# A minibinder against a Polaromonas spore coat protein U/FanG domain

The target was a spore coat protein U/FanG domain-containing protein from an unclassified Polaromonas; the sequence may represent one domain of it. The site lay on a set of β-strands and their adjoining loops. Every structure and binding outcome here was computed, and nothing was tested experimentally.

Target sequence: MRGHPMTHTPVRFFSPAWRGLLAALGLWLTLLSPPASAQLCTVVGVAPLFGTYSTSIGAPANGSVTVTCVVLGILGQDVSYTVKLGMSPQAQGTQRRMNNGSAFLNYNVFCDAGFNQVWGNGVSPTCAPTGGQAGLLGNLVTVFPVYGNIPAGQYVTPGTYGDNIAIDVLY

Starting binder sequence: MEEILKELEKIDEKILEENGYKKEGDMFVKYDEDGNVVGVDILKRIVDPNGKTRSYRLYFPSLPNSTKEEREKKAKELKKEIEK

Here is the predicted structure of the unmutated complex.
């Protein structure tokens, strides 16, 4: 009886050269990552114009914050951002104040028409609206209403009162 | 990048103009029907991938004797503060 040795070609699961090819291909794929799409946003505010303050009724007024975002490139990109409003330089916590150089007038700006949520940095108890769009191509324009109020019952020295607050768009 | 920011600036300027602001040099100024300054803006941006900062003004007319000259002076003072 002539026995032929059974020759089994060993199953080579992963040769060193094949592992090198997979590693090189993986490295090339990371180098071929799509260029980062730049999201660019601007912001412009239209201040609430309160007009004449009445101690009996106060002075509500509306303004707006408009955010314009663009996506650079031809592929859609998810756009998201948060809109924060700074406090008055002379604020007391979340209470904003206008000044005339020597006296203060309490006021605030809100995310809601009921004057329940002070528009601030989004840390409780303040709100900060968000916006955006999934798969944006081109531009996105969003108008955020600003609900301003000067509460009644304040007795103030005559003069021209004003404030300035920052508008921050984080994206 | 810079050309896109200029186009965005034109959009922002148009929004101010549509809201009754007029460009006067490097400011945008809103007047009431009596010619008083009631709003001032400067399209000054701190450009950062994580945010932009812009100041805006809230004016409240004096209950007596606030003159046009006083409001204009206040507007110029605020412009200087924003530019710093």
């Amino acid at each position: 009886m002539r026995g032929h040795p059974m020759t089994h070609t060993p199953v080579r699961f992963f040769s060193p050269a094949w592992r090198g090819l997979l590693a090189a291909l993986g490295l090339w794929l990371t180098l071929l990552s799509p260029p980062a799409s730049a999201q660019l946003c601007t912001v412009v505010g239209v201040a609430p114009l309160f007009g004449t303050y009445s101690t009996s009724i106060g002075a509500p007024a509306n303004g707006s914050v408009t955010v314009t975002c663009v996506v650079l490139g031809i592929l859609g990109q998810d756009v998201s951002y948060t809109v924060k409003l700074g406090m008055s330089p002379q604020a007391q916590g979340t209470q904003r104040r206008m000044n005339n150089g020597s006296a203060f007038l309490n006021y605030n700006v809100f995310c809601d028409a009921g004057f329940n949520q002070v528009w601030g940095n989004g840390v409780s108890p303040t709100c900060a609206p968000t916006g955006g769009q999934a798969g944006l191509l081109g531009n996105l324009v969003t108008v955020f209403p600003v609900y301003g109020n000067i509460p009644a019952g304040q007795y103030v020295t005559p003069g021209t009162y004003g404030d300035n607050i920052a508008i921050d768009v984080l994206y | 990048m810079e050309e896109i920011l200029k186009e965005l600036e034109k959009i922002d300027e148009k929004i101010l103009e549509e809201n009754g602001y007029k460009k006067e040099g490097d400011m945008f100024v809103k007047y009431d029907e009596d010619g008083n300054v009631v709003g001032v803006d400067i399209l000054k941006r701190i450009v950062d991938p994580n945010g932009k900062t812009r100041s805006y003004r809230l004016y409240f007319p004096s209950l007596p004797n606030s003159t046009k000259e006083e409001r204009e002076k206040k507007a110029k003072e605020l412009k200087k503060e924003i530019e710093k």

At the start, the 84-residue binder laid its first helix across target L40, T42, V44, V46, T66, T68, V70 and L72. Substitutions always refer to the binder, and each trial was built on and compared with the best design so far.

## The binder's fifth strand and flanking helices

Trial 1 made L5V+L58I+S66G. Binder L5 had touched target L40, strand residue L58 had touched target A47, and loop residue S66 had no stable contact. Predicted affinity was essentially unchanged, and the starting design was retained. I58 reached target G45 and I167 and paired with the backbone of target I165, but V5 nearly lost target L40, so gains and losses may have cancelled.

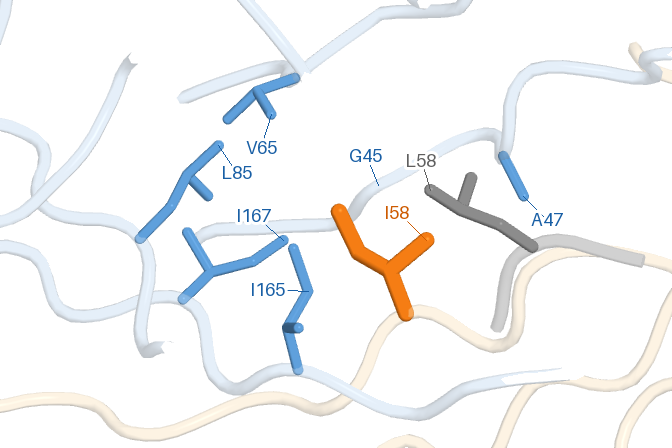
L58I near target G45, I165 and I167, with the old side chain gray, the new one orange and target residues blue. Only one of the repeated predictions is pictured each time, with dashes for its possible hydrogen bonds; only those that persist from model to model count as bonds in the text.

Trial 2 introduced K52R+R57L+Y59F along the fifth strand. K52 had only grazed target D168, V169 and Y171, R57 had grazed target A47, D163 and N164, and Y59 had no lasting contact. The modelled interaction got stronger, and all three were carried forward. R52 formed a salt bridge with target D168. L57 settled against target G45, V46, A47, L85, I165 and I167, and F59 against a patch including target F50, M98 and Y107. Their backbones bonded to target I165 and D163, respectively. Nonpolar side chains probably let the strand pair along this hydrophobic surface, although no substitution was tested alone.

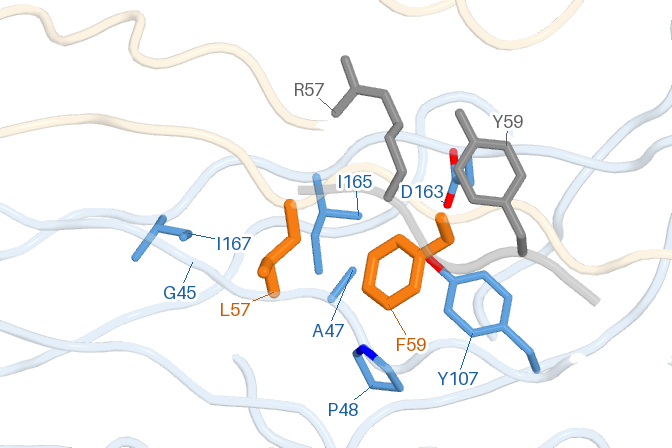
R57L and Y59F beside target A47, Y107, I165 and I167.

Trial 3 tested G51A+L58Y+I82L. Binder G51 had shared a backbone hydrogen bond with target Y171, L58 had made little contact, and I82, in the second helix, had rested on target N164. The set was predicted to diminish binding. Y58 gained target N164, but L82 and binder E81 loosened from it, and A51 lost the backbone bond. Glycine may permit a backbone shape that alanine disfavors.

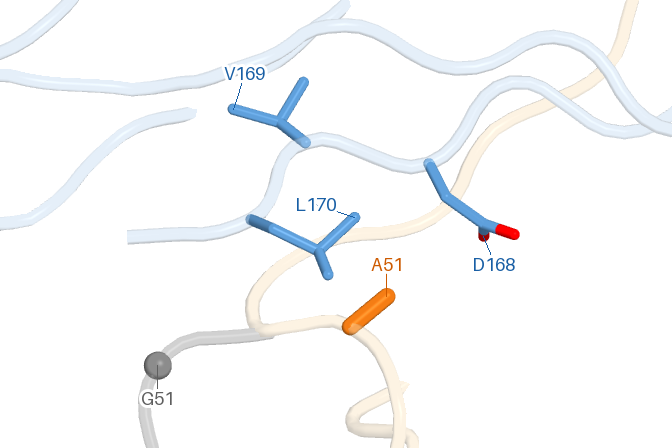
G51A near target D168, V169 and L170.

In trial 4, L5F+D12G+Y56L replaced residues touching target L40 (L5), T42 and V44 (D12), and A166 (Y56). The changes were expected to reduce affinity. F5 and L56 kept their partners, whereas G12 lost the hydrogen bond to target T42, and nearby helix contacts faded. Glycine, which also destabilizes helices, was a plausible cause.

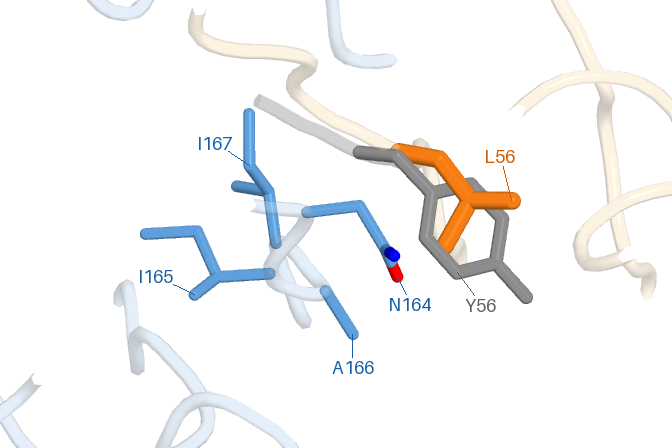
Y56L beside target I165, A166 and I167.

Trial 5 combined I4W+D41Y+R54L. Binder I4 had contacted target L72, D41 had brushed target V44 and G45, and R54 had lain on target A166 while forming a salt bridge with target D168. The modelled interaction weakened. W4 and Y41 added contacts, but L54 could not pair with the acid, and binder T53 lost its hydrogen bond to target Y171. Losing these polar links may have outweighed the extra packing.

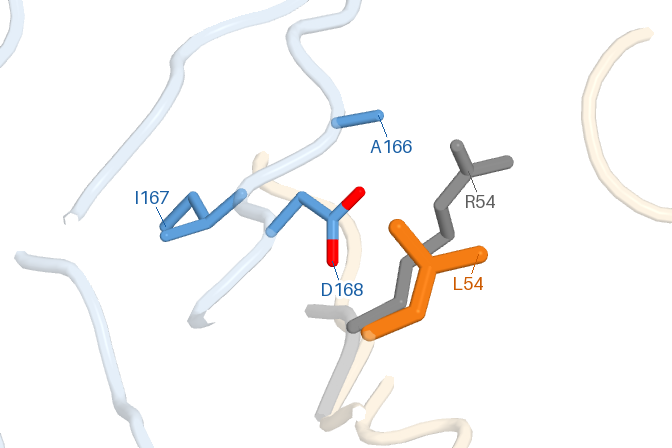
R54L next to target A166 and D168.

Trial 6, R45L+R52Q+R54H, removed the arginine that hydrogen-bonded to target T42 (R45) and those paired with target D168 (R52 and R54). Computed binding stayed about level, and the substitutions were not adopted. L45 packed against target T42, Q52 made little contact, and H54 hydrogen-bonded to target D168. The salt bridges thus seemed dispensable, perhaps because the acid still had a polar partner.

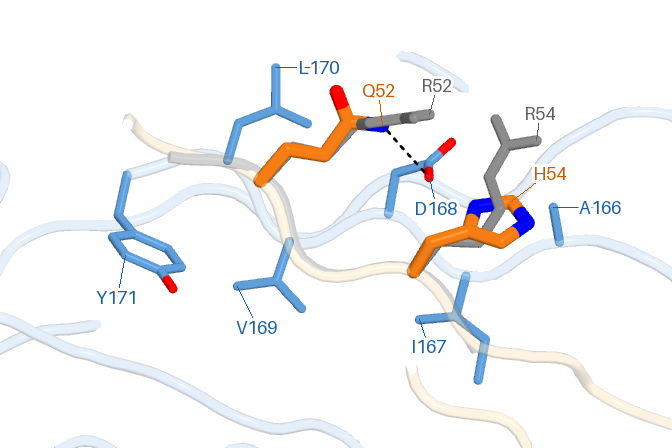
R52Q and R54H near target D168, V169 and Y171.

Trial 7 applied D12S+R54D+E81Y to residues that bonded with target T42, D168 and N164, respectively. This was predicted to diminish binding sharply. S12 and Y81 lost their hydrogen bonds, D54 put a negative charge beside target D168, and binder G51 and T53 no longer bonded to target Y171. Charge repulsion probably helped to unseat this end of the strand.

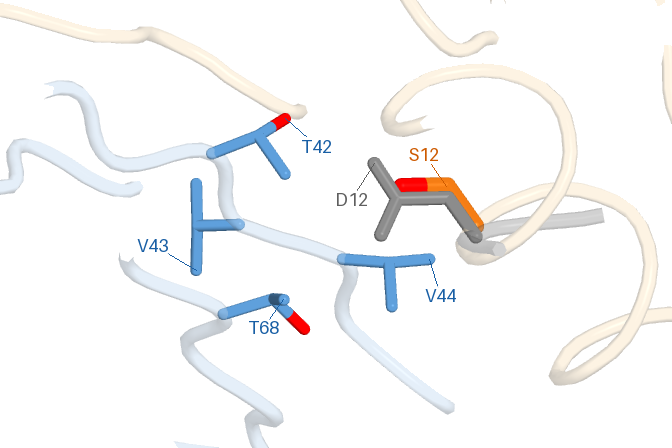
D12S near target T42 and V44.

Trial 8 made M1I+L57N+I82S. Binder M1 had skimmed target L40 and L72, L57 had occupied the hydrophobic patch around target I165 and I167, and I82 had touched target N164. Affinity was expected to fall. N57 lost both the packing and the backbone bond, S82 scarcely reached its partner, and binder F59 left target F50. A polar amide probably suited the patch poorly.

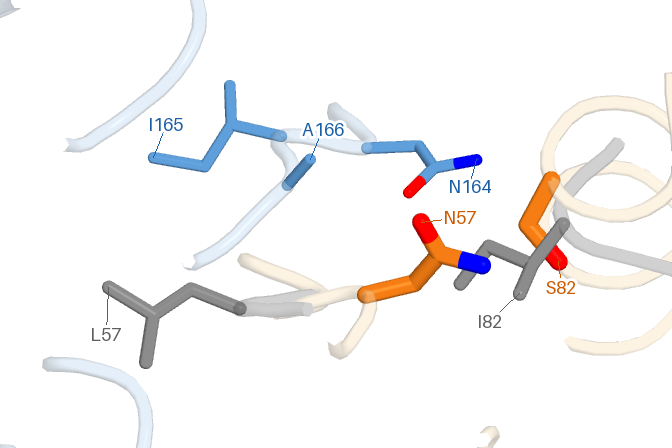
L57N and I82S near target N164 and I165.

## The binder's loops and adjoining strands

Trial 9 introduced N36K+D41Q+R45Y. Loop residue N36 had no stable contact, third-strand D41 had barely reached target V44 and G45, and loop residue R45 had hydrogen-bonded to target T42. The combination was predicted to boost binding and became the best design so far. Q41 packed on target G45 and Y45 on target T42, while K36 made no steady contact. Uncharged side chains may have fitted this uncharged stretch better, though their separate contributions were unresolved.

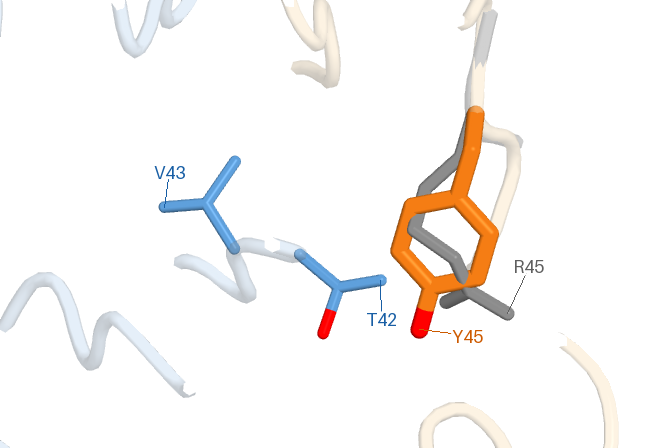
R45Y beside target T42 and V43.

Trial 10 paired F59V+S62A. Binder F59 had spread over target A47, P48, F50, Y107, V109, D163 and I165, and loop residue S62 had touched target G51. The pair was expected to enhance affinity, and both were kept. V59 covered less surface but retained target F50, Y107 and I165 and the backbone bond to target D163. A62 formed backbone bonds with target G51 and Y53, and binder S66 and L78 gained bonds to target G159 and N164. The smaller side chains may have let the loop and second helix sit closer.

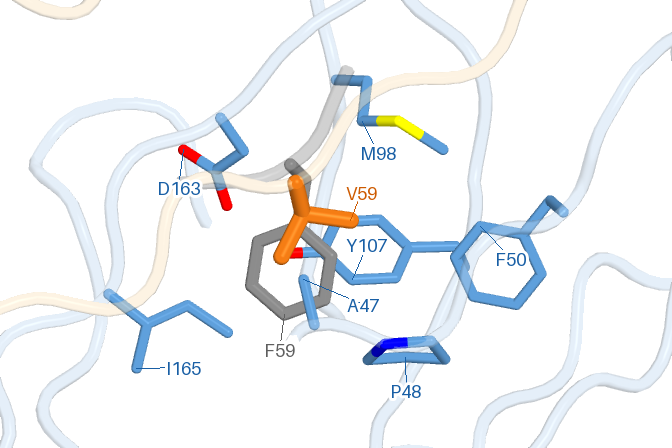
F59V among target F50, Y107, D163 and I165.

Trial 11 tested F60R+K74Y. Loop residue F60 had rested on target T160, while K74, in the second helix, had lain along target T160, Y161 and G162 and bonded to the backbone of target N99. The modelled interaction got weaker. R60 shifted to target G162, Y74 lost the lysine's contacts, and binder A62 lost its bond to target G51. A rigid ring probably could not reproduce the reach of lysine.

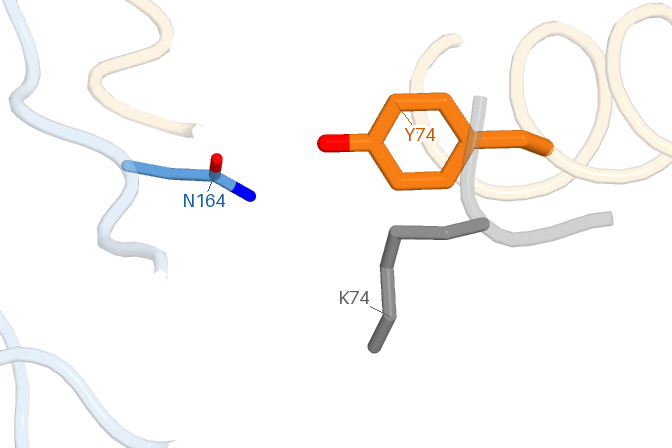
K74Y near target N164.

## The first helix and the strand pairing

In trial 12, L8F+I11L+G51L altered helix residue L8, which had packed on target L40, T42 and V70, and I11, which had grazed target T68 and N139. It also replaced the glycine bonded to target Y171. Predicted affinity dropped. F8 added target T68, but binder D12 lost its bond to target T42, and L51 touched target Y171 without the backbone bond. As with alanine, a side chain at position 51 may have disturbed the pairing.

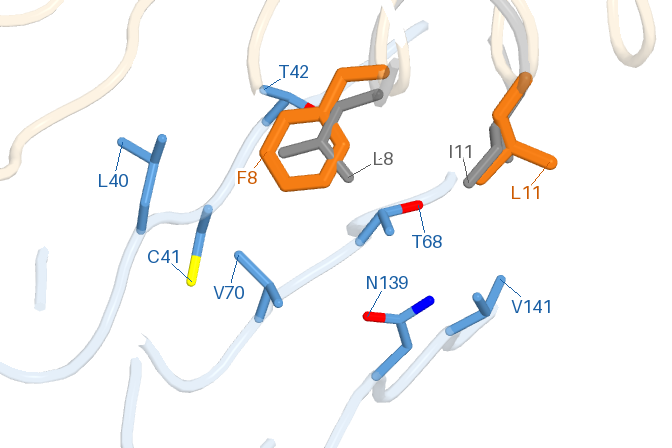
L8F and I11L near target L40, T42, T68 and V70.

Trial 13 made T53L+V59Y. Binder T53 had hydrogen-bonded to target Y171 and the backbones of target C41 and V169, and V59 had sat against target F50, Y107 and I165. The modelled interaction became much weaker. Of the threonine's bonds, L53 kept only that to target V169. Y59 lost target F50, and binder G51 and A62 lost backbone bonds. The missing hydroxyl at 53 and the bulky, more polar ring at 59 could both have contributed.

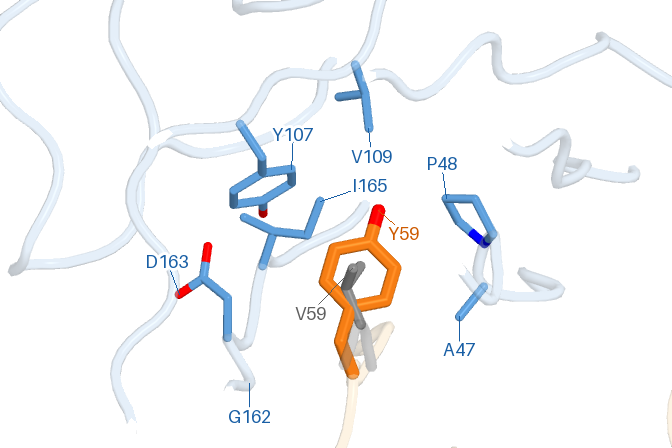
V59Y among target A47, P48, Y107 and I165.

Trial 14 combined Q41L+V47A+L57Q. Binder Q41 had touched target G45, fourth-strand V47 had touched target L40, and L57 had filled the hydrophobic patch. A large reduction in affinity was predicted. L41 and A47 made little or no contact, and Q57 kept its backbone bond but lost target G45, V46 and I165 as packing partners. Thinner hydrophobic packing was the likely explanation.

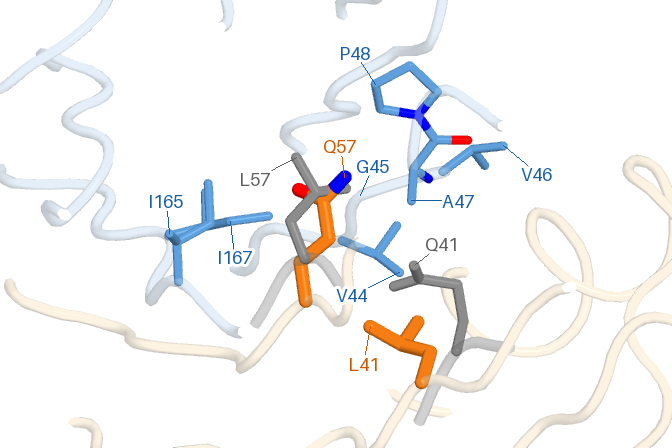
Q41L and L57Q near target G45, A47 and I167.

Trial 15 introduced P49I+L57N+L58P. Loop residue P49 had skimmed target S37, L57 had packed around target I165 and I167, and L58 had grazed target A47, D163 and N164. These changes were expected to reduce affinity greatly. I49 made no stable contact, P58 remained marginal, and N57 kept the backbone bond but packed less extensively. Polarity at 57 was again suspect, although the proline changes could also have altered the backbone.

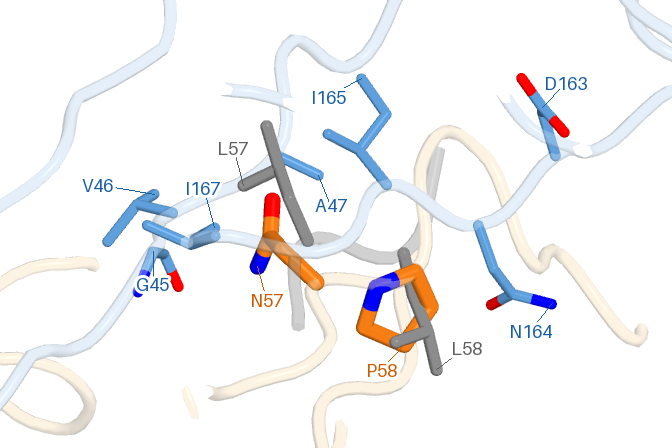
L57N and L58P near target G45, A47 and I167.

Trial 16 tested E7L+Y21F+L58P. Helix residue E7 had no steady contact, loop residue Y21 had brushed target V46, A47 and L49, and L58 was peripheral. Predicted binding hardly moved, and the best design so far stood. F21 packed on target V46, L7 and P58 added nothing, and binder A62 lost a backbone bond. Proline therefore appeared tolerable at 58, pointing to the other substitutions in trial 15.

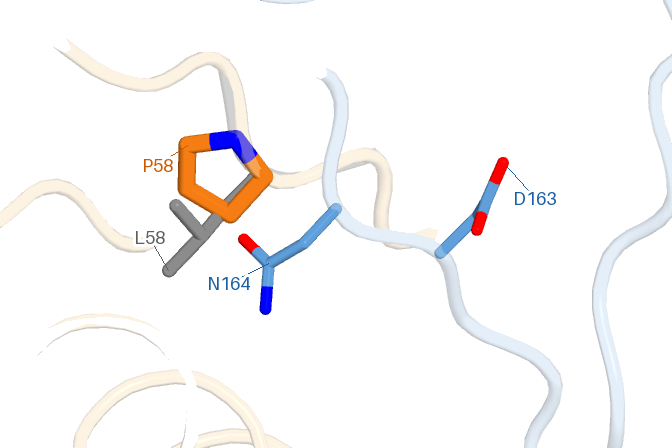
L58P beside target D163 and N164.

Trial 17 applied G51V+T53F+R54Y to the residues that bonded with target Y171 (G51 and T53), C41 and V169 (T53), and D168 (R54). Binding was predicted to diminish steeply. F53 packed against target L40, C41 and T42, but the hydrogen bonds and salt bridge of the replaced residues all disappeared. Bulk apparently could not stand in for this polar network.

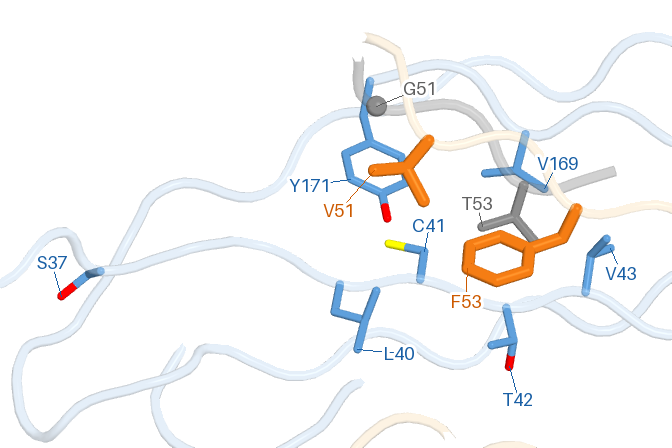
G51V and T53F near target L40, C41, V169 and Y171.

Trial 18 made Y45F+Y56V+L63P. Binder Y45 had contacted target T42, Y56 had covered target A166, and loop residue L63 had nestled against target Y53, P158 and Y161. The modelled interaction weakened. F45 kept its partner, but V56 and P63 barely reached the target, and binder P61 lost target M98 and Y161. Proline may have reshaped the loop while also removing leucine's packing.

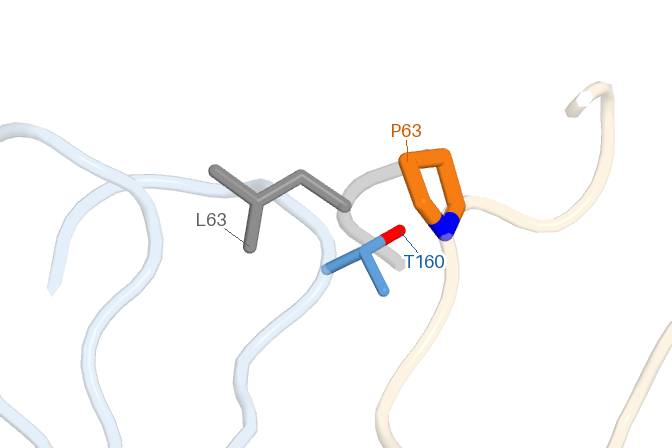
L63P near target T160.

## The overall interface

The best design overall came from trial 10 and differed from the start by N36K+D41Q+R45Y+K52R+R57L+Y59V+S62A. Its interface was confidently predicted, and its expected affinity was far higher than that of the start.

Final binder sequence: MEEILKELEKIDEKILEENGYKKEGDMFVKYDEDGKVVGVQILKYIVDPNGRTRSYLLVFPALPNSTKEEREKKAKELKKEIEK

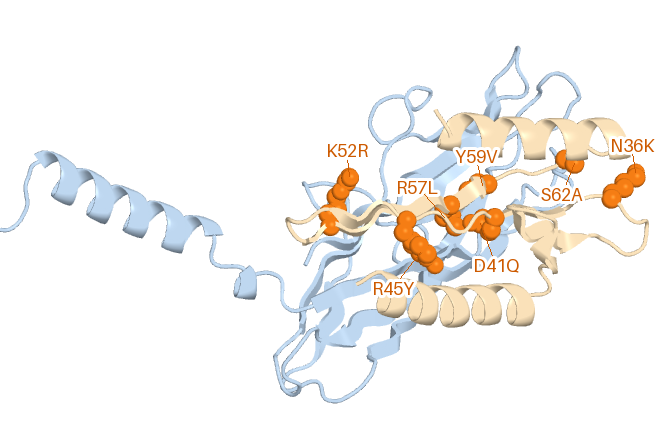
The final complex, with the target pale blue, the binder pale orange and side chains that differ from the start as orange spheres.

The predictions favored a binder strand paired backbone to backbone with target D163 to Y171, although every trial changed several residues, so individual preferences remain inferences. Along that strand, they favored glycine at binder position 51, threonine at 53 for its hydrogen bonds, and arginine or another polar partner for target D168 at 54. Leucine at 57 and a nonpolar residue at 59, valine in the best design, suited the hydrophobic surface around target I165. Position 58 was permissive.

Beyond the strand, the favored binder had A62 and L63 against the target loops around Y53 and Y161, and K74 reaching target N99. On the other side, binder L8 and V47 covered target L40, D12 bonded to target T42, and uncharged Q41 and Y45 lay on target G45 and T42. The predictions argued against polar residues at binder position 57, an acid facing target D168, any of the tested side chains at 51, large hydrophobic residues at 53, tyrosine at 59 or 74, and proline at 63.